# Mutating an antibody Fv against HPr

The target is HPr, a small phosphocarrier protein of the bacterial sugar phosphotransferase system. The site in question combines a largely hydrophobic helical surface with neighbouring, more polar loops.

Target sequence: MSEAKFVVSHPAGLHARPASVFVKTCNTFPCDIKVKNVTTNSATVNAKSVLAVLTLGVDSGHEILVTANGDREGEVLTAIKDLIDTNFGESA

Starting antibody Fv: VH: EVQLVESGGGLVQPGGSLRLSCAASGFLSSHSIINWVRQAPGKGLEWVSWIYLGSDIIYYADSVKGRFTISRDNAKNSLSLQMNSLRDEDTAVYYCARIDTRLLNGGMDVWGQGTTVTVSS VL: DIQMTQSPSSVSASVGDRVTITCRASQGINSSLAWYQQKPGKAPKFLIYAASTLASGVPSRFSGSGSGTDFTLTISSLQPEDFATYYCLQIYNDPLTFGGGTKVEIK

Structure prediction before any mutation:
């Protein structure tokens, strides 16, 4: 099991397109991936579900905890770091 | 306060098409997910599809994928469900229902009254 | 897909009875479960969300409990207006799935 915290800096947080890109990325990995909104102290949800991620209410500047468990779990955290650093494939 | 009203139901032969509408009164925020849910006569509830109004992400149940299409009509504050290649098992009352993604672990909190689709020879 | 198994399929009860309906998920769904009440010819009515939180305007005789895979809807003292069919819904993962329903009938 591997986990890390990330600050979501995209102006839309994890709503709209950033949410879909996040979930699509998580779905390219075989391991179990969970996500929690640390800032709001949300429940932990399935990171591979668009509905679940949208209900986390992750706004810009919120911190999330991502947990990956299983095959390629370390690569998940790297991929998510890259998404946030590249503003989900958009200019900041 | 949001109210939803479905329309467009009717009688159609197998292989035919119908277009359902879900009209909203009141403000329907971009945080909304609008679902289609159906109920065959004497049967339980079955989820059909949803659209997220924030980014137009759409999901379909396997039983309707490739035959049904959701679309938005922003000018009319409504959503449509285009149903093609209809089968007997598509006979049901069709509801539209809202999930507000701002309500943590919320469910479908607003429902329309339903519109009836009958697929019969 | 997450299967939701409701039991019993029907229950006969009298006004004033305590009624318990269960819903079991085929895998863990945390607390991502809602309950609905439906009367014949009507749309479902939103009763409970997040497994245990009452929706606005729902009488306190209704309560929900559970997390993970096993969930319960309880009506503490059945009233005449509570004779209906009850459904659970999981919103943890796509596709969204309803339980098969539990019909509460007058004895």

Residues are numbered sequentially along each chain, and the binder's are marked heavy or light. All structures and binding outcomes described here are computed predictions, not measurements.

At the start, heavy Trp50, Ile57 and Tyr59 gather around HPr Val50. Heavy Ile99 and light Leu96 meet HPr Leu51, while heavy Tyr52 and Thr101 rest against HPr Leu54.

## Round 1: heavy Leu104Gln

Is it true that heavy Leu104Gln would leave binding unaffected?

No, predicted binding rises sharply. The leucine, in CDR-H3, only grazes HPr Thr55 and Leu56. Glutamine hydrogen bonds to the side chain and backbone of HPr Thr40 and lies against Ser42, so its long reach and amide tip probably suit this polar patch.

Elsewhere, heavy Asn105 and light Tyr92 gain hydrogen bonds to HPr Ala43 and Asn46, respectively. Light Asn30 trades its bond to the HPr Thr44 backbone for contact with Lys34. The mutation is carried forward.

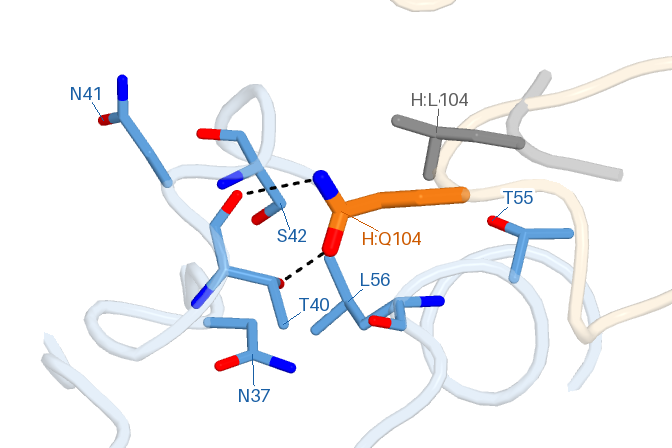
Heavy Leu104Gln, with the old side chain in gray, the new one in orange and HPr residues, including Thr40, Ser42, Thr55 and Leu56, in blue. These views use one predicted model apiece and draw its polar contacts as dashes; only those that persist from model to model count as bonds in the text.

## Round 2: heavy Ile99Ser

Should heavy Ile99Ser be avoided?

Yes, modelled binding falls far below that of the best design so far. This CDR-H3 isoleucine presses against HPr Leu51, a hydrophobic contact that small, polar serine is unlikely to replace. The mutant cannot be placed on HPr with confidence, so its contacts are unknown. Isoleucine stays.

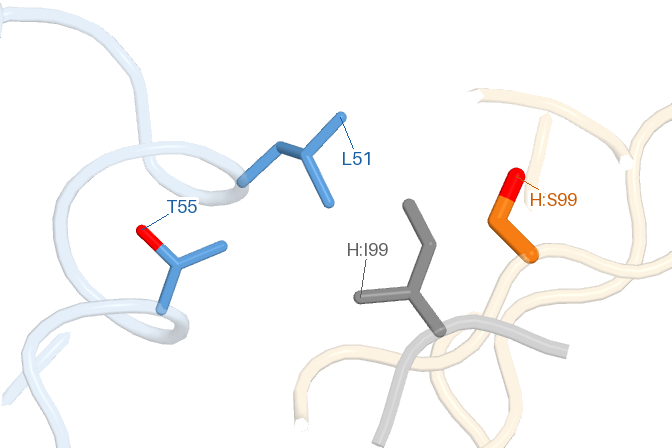
Heavy Ile99Ser beside HPr Leu51 and Thr55.

## Round 3: heavy Gly54Ala

Would heavy Gly54Ala make this antibody worse at binding HPr, or better?

Much worse, according to the prediction. Either residue at this CDR-H2 position merely brushes HPr Ala16. With alanine, however, heavy Ile99 loses HPr Leu51, and heavy Asn105 loses its hydrogen bonds to HPr Ala43 and Thr55. Glycine may permit a backbone shape that seats the wider interface, and it is retained.

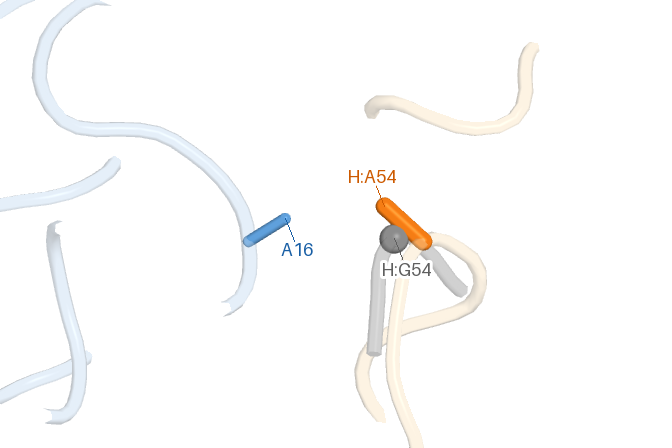
Heavy Gly54Ala near HPr Ala16.

## Round 4: light Ser32Ile

True or false: light Ser32Ile would boost affinity for HPr?

False; predicted affinity drops steeply. The CDR-L1 serine sits at the fringe of HPr Thr44 and Val45, whereas isoleucine leans on Ala43 and Val45. Light Tyr92 loses its backbone hydrogen bond to HPr Asn46, and light Asn30 shifts from HPr Lys34 back to Thr44. The added bulk may disturb the fit against this target loop, and serine remains.

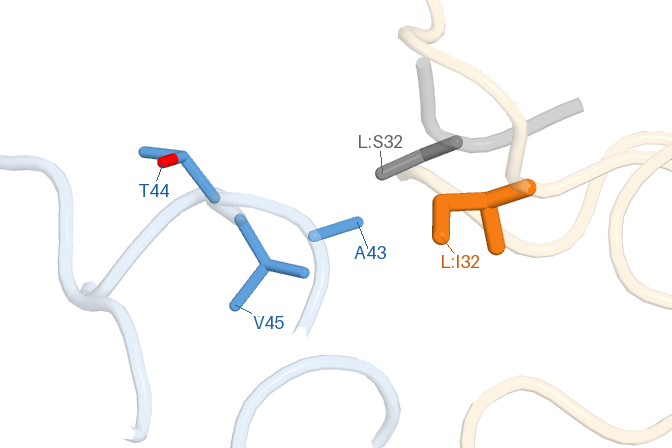
Light Ser32Ile with HPr Ala43, Thr44 and Val45.

## Round 5: heavy Gln104Asp

Is it true that binding would be unchanged by heavy Gln104Asp?

No, it is expected to weaken greatly. Aspartate keeps the contact with HPr Ser42 and bonds to the Ala43 backbone, but gives up Thr40. Heavy Asn105 loses its own bond to HPr Ala43, and heavy Tyr52 lets go of HPr Ala16. Being shorter, charged and unable to donate a side-chain hydrogen bond, aspartate seems a poor stand-in. Glutamine is kept.

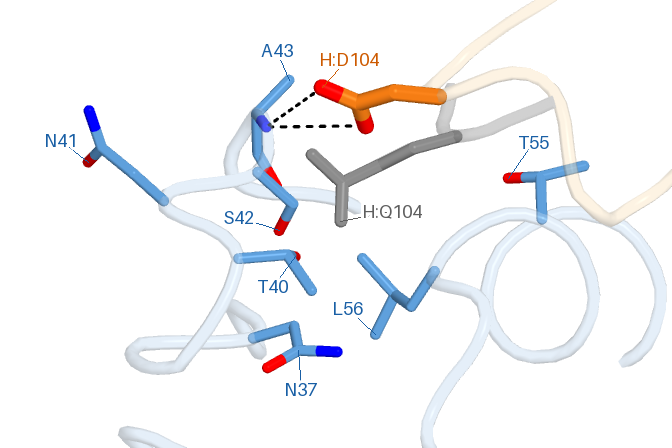
Heavy Gln104Asp among HPr residues including Thr40, Ser42 and Ala43.

## Round 6: heavy Ser55Ala and heavy Gln104Pro

Should the pairing of heavy Ser55Ala with heavy Gln104Pro be avoided?

Yes, computed binding drops heavily. In CDR-H2, the serine rests on HPr Ala16, while alanine only skims Ala16 and Ser20. Proline forfeits glutamine's hold on HPr Thr40 and Ser42 and finds no lasting contact, and heavy Asn105 comes away from HPr Ala43. This round alone cannot divide the loss between the mutations, and the pair is set aside.

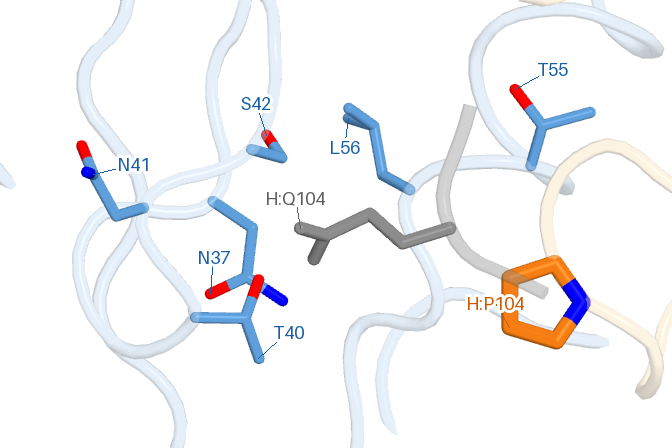
Heavy Gln104Pro with nearby HPr residues, including Thr40 and Ser42.

## Round 7: heavy Thr101Phe and light Asn93Ala

Hypothetically, would heavy Thr101Phe with light Asn93Ala make binding worse or better?

Far worse, as modelled. In CDR-H3, threonine touches HPr Leu54, and phenylalanine spreads over Leu51 and Thr55 as well. In CDR-L3, asparagine lightly brushes HPr Asn46 and Ser49, and alanine only Ser49.

Despite some gains elsewhere, heavy Gln104 loses HPr Ser42 and heavy Asn105 loses HPr Ala43. The large ring may displace its own loop, though its effect is not isolated. Neither mutation is kept.

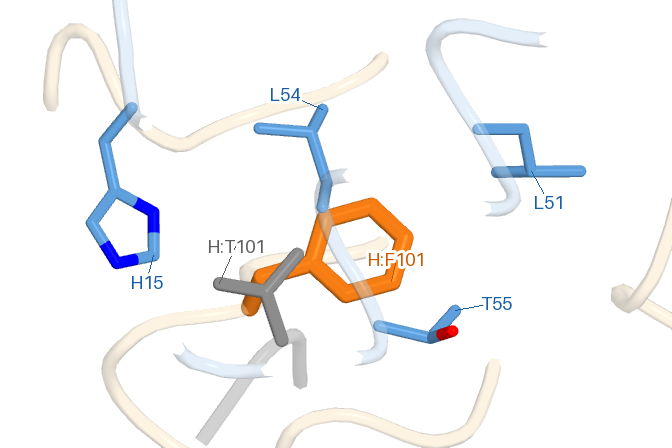
Heavy Thr101Phe with HPr His15, Leu51, Leu54 and Thr55.

## Round 8: heavy Thr101Ser

True or false: heavy Thr101Ser would raise affinity?

False; computed affinity falls a long way. Serine still meets HPr Leu54, while heavy Gln104 gains contact with HPr Leu56 and light Ile91 with HPr Leu51. The contacts do not explain the drop, although threonine's branched shape may matter for local fit. Threonine stays.

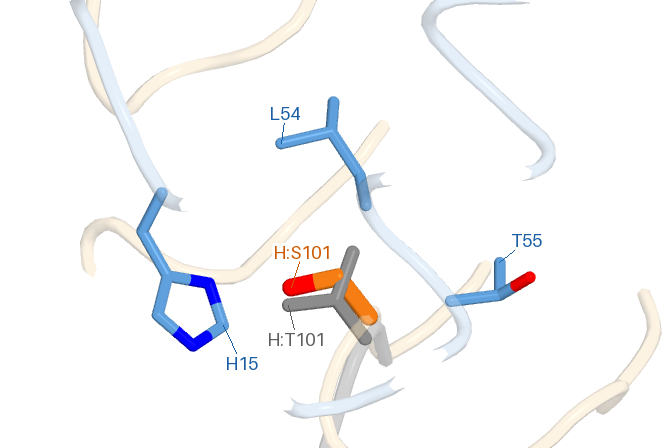
Heavy Thr101Ser beside HPr His15, Leu54 and Thr55.

## Round 9: light Asn93Leu

Is it true that light Asn93Leu would make no difference to binding?

No, predicted binding drops. Both side chains make only glancing contact with HPr Asn46 and Ser49, and light Ile91 gains HPr Leu51. No lost contact accounts for the result, but leucine may be ill suited to this polar edge. The mutation is not adopted.

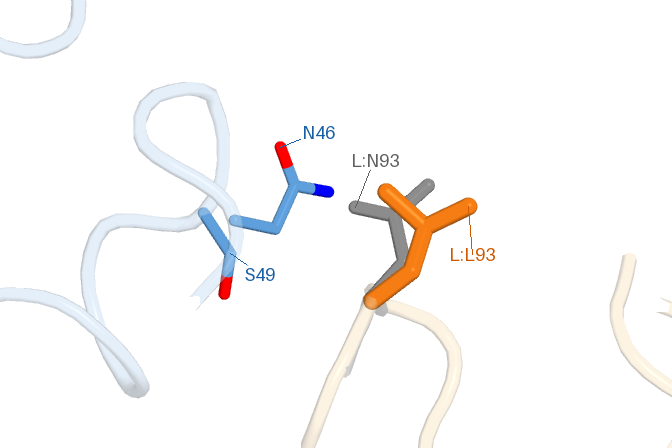
Light Asn93Leu near HPr Asn46 and Ser49.

## Round 10: heavy Gln104Pro

Should heavy Gln104Pro be avoided as a single mutation?

Yes, it is enough by itself to cause a large predicted loss. Glutamine's contacts with HPr Thr40 and Ser42 give way to a faint touch on Thr55. Heavy Asn105 again leaves HPr Ala43, and heavy Trp50 loses HPr Leu51. Proline cannot donate hydrogen bonds and restricts the backbone, and either could matter here. Glutamine remains.

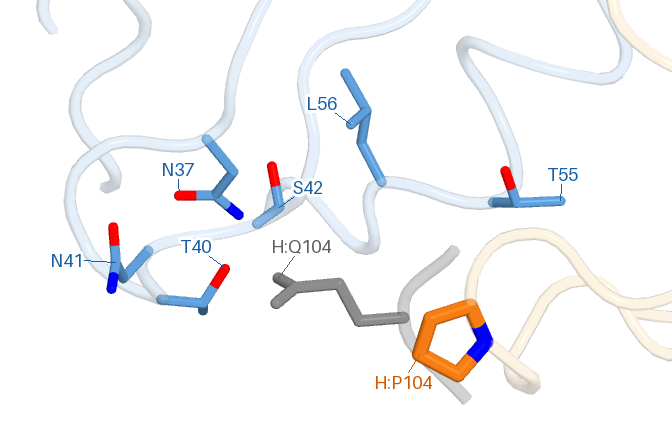
Heavy Gln104Pro among HPr residues including Thr40, Ser42 and Thr55.

## Round 11: heavy Gln104Thr

Would heavy Gln104Thr make a worse binder or a better one?

A worse one, by prediction. Threonine settles against HPr Thr55 and bonds to its backbone, leaving Thr40 and Ser42 behind. Heavy Asn105 loses its bond to HPr Ala43, and heavy Ile99 loses HPr Leu51. Polarity without glutamine's reach appears insufficient, and the best design so far is unchanged.

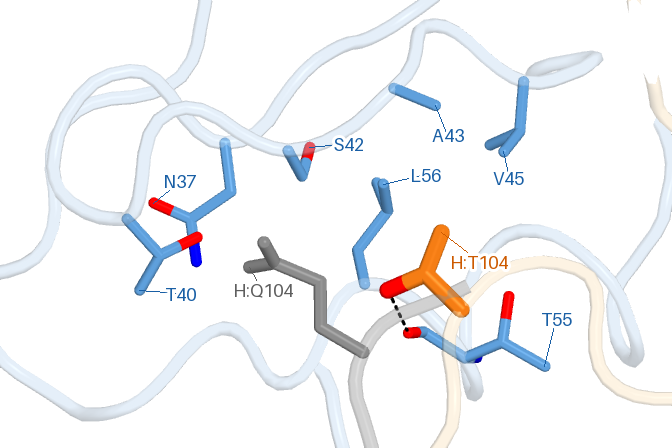
Heavy Gln104Thr with HPr residues including Thr40, Ser42 and Thr55.

## Round 12: heavy Asn105Leu and light Asn93Ile

True or false: heavy Asn105Leu with light Asn93Ile would boost affinity?

False; modelled affinity goes down. The CDR-H3 asparagine lies against HPr Ala43 and bonds to the backbones of Ala43 and Thr55, whereas leucine scarcely reaches Thr55. Light Ile93, like the residue it replaces, only skirts HPr Asn46 and Ser49. Heavy Tyr52 also switches from HPr Ala16 to His15.

The lost hydrogen bonds are a plausible cause, but either mutation could contribute. Both are discarded.

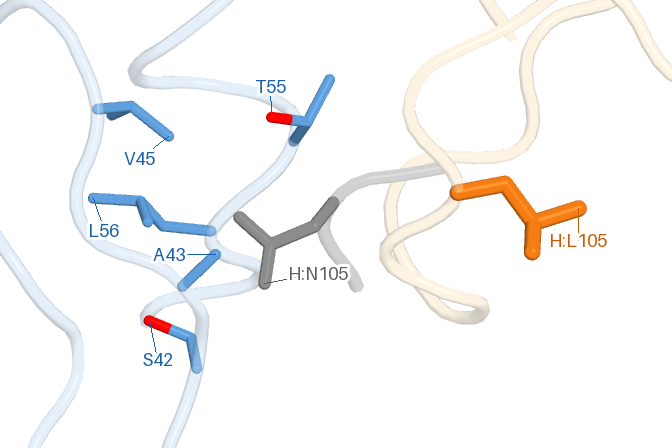
Heavy Asn105Leu beside HPr residues including Ala43 and Thr55.

## Round 13: heavy Ser55Ala and light Asn93Thr

Is it true that heavy Ser55Ala with light Asn93Thr would leave binding unaffected?

No, binding is predicted to rise. Heavy Ala55 rests on HPr Ala16 as serine does, and light Thr93 keeps the same marginal contact with HPr Asn46 and Ser49. The unchanged contacts offer no explanation, and neither mutation can take the credit alone. Both are carried forward.

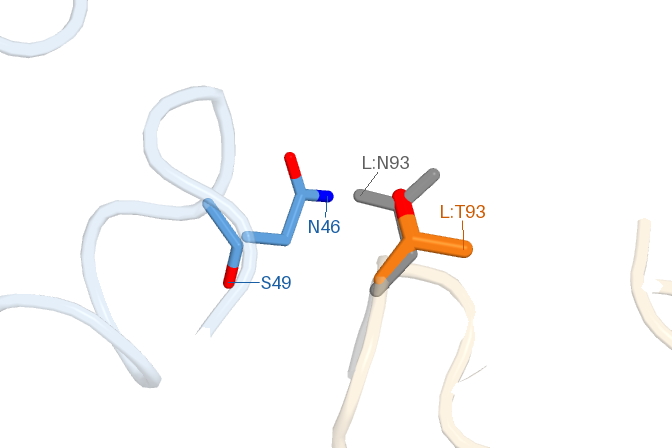
Light Asn93Thr near HPr Asn46 and Ser49.

## Round 14: light Asn30Glu

Should light Asn30Glu be avoided?

No, it improves computed binding over the best design so far. The CDR-L1 asparagine already lies against HPr Lys34. Glutamate keeps that contact, forms a salt bridge with the lysine and also meets HPr Thr44. A longer, negatively charged side chain facing a positive one probably explains the gain. The mutation is kept.

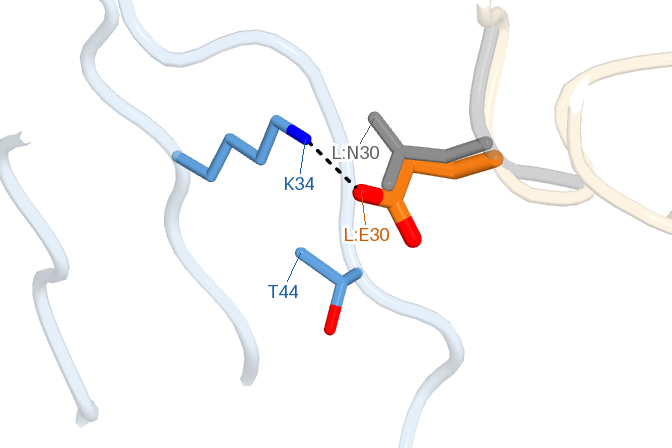
Light Asn30Glu with HPr Lys34 and Thr44.

## Round 15: heavy Trp50Leu

Hypothetically, would heavy Trp50Leu make binding worse or better?

Worse, in the prediction. This CDR-H2 tryptophan covers HPr Val50 and Leu51, while leucine only just reaches Leu51. Although still hydrophobic, leucine seems too small to span the patch. Tryptophan stays.

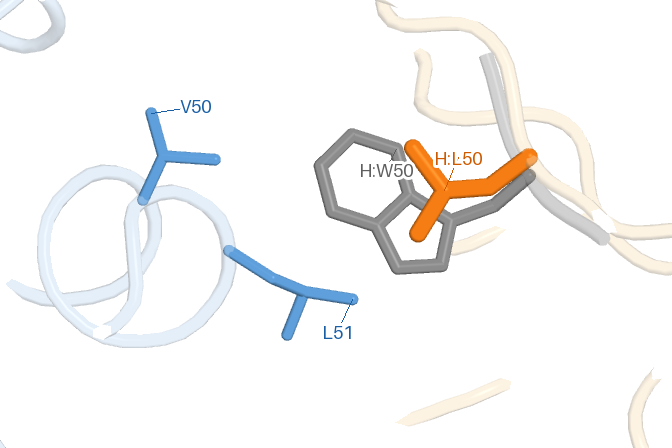
Heavy Trp50Leu beside HPr Val50 and Leu51.

## Which design comes out on top?

The best of the series carries heavy Ser55Ala and Leu104Gln with light Asn30Glu and Asn93Thr. It is predicted to bind far better than the starting design, and its interface is modelled with confidence.

Its sequence: VH: EVQLVESGGGLVQPGGSLRLSCAASGFLSSHSIINWVRQAPGKGLEWVSWIYLGADIIYYADSVKGRFTISRDNAKNSLSLQMNSLRDEDTAVYYCARIDTRLQNGGMDVWGQGTTVTVSS VL: DIQMTQSPSSVSASVGDRVTITCRASQGIESSLAWYQQKPGKAPKFLIYAASTLASGVPSRFSGSGSGTDFTLTISSLQPEDFATYYCLQIYTDPLTFGGGTKVEIK

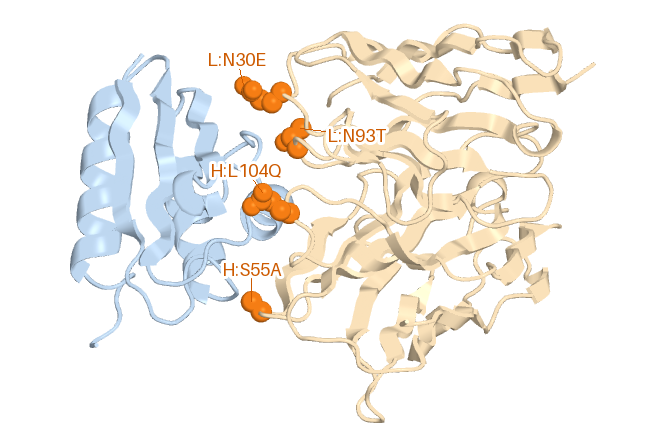
The whole final complex, with HPr in pale blue, the binder in pale orange and the side chains that differ from the start as orange spheres.

## What does HPr want from a binder?

The predictions favor a close, hydrophobic cover over HPr Val50, Leu51 and Leu54. Heavy Ile33, Trp50, Tyr52, Ile57, Ile99 and Thr101 supply it, along with light Leu96. Among the variants tried, the preferences are a broad aromatic ring at heavy 50, a branched hydrophobic side chain at heavy 99 and threonine at heavy 101.

Around that core, they favor well-placed polar partners. Long, neutral heavy Gln104 reaches HPr Thr40, heavy Asn105 bonds to the HPr backbone at Ala43 and Thr55, and acidic light Glu30 pairs with HPr Lys34. Heavy Tyr52 and light Tyr92 add hydrogen bonds to HPr Ala16 and Asn46, respectively. Heavy Ala55 and light Thr93 are favored as a pair.

The predictions argue against shrinking heavy 50, 99 or 101, putting leucine, aspartate, proline or threonine at heavy 104, and placing leucine at light 93. They also favor keeping heavy Gly54 and light Ser32 small: both hardly touch HPr, yet the larger side chains tried there come with lost contacts elsewhere in the interface.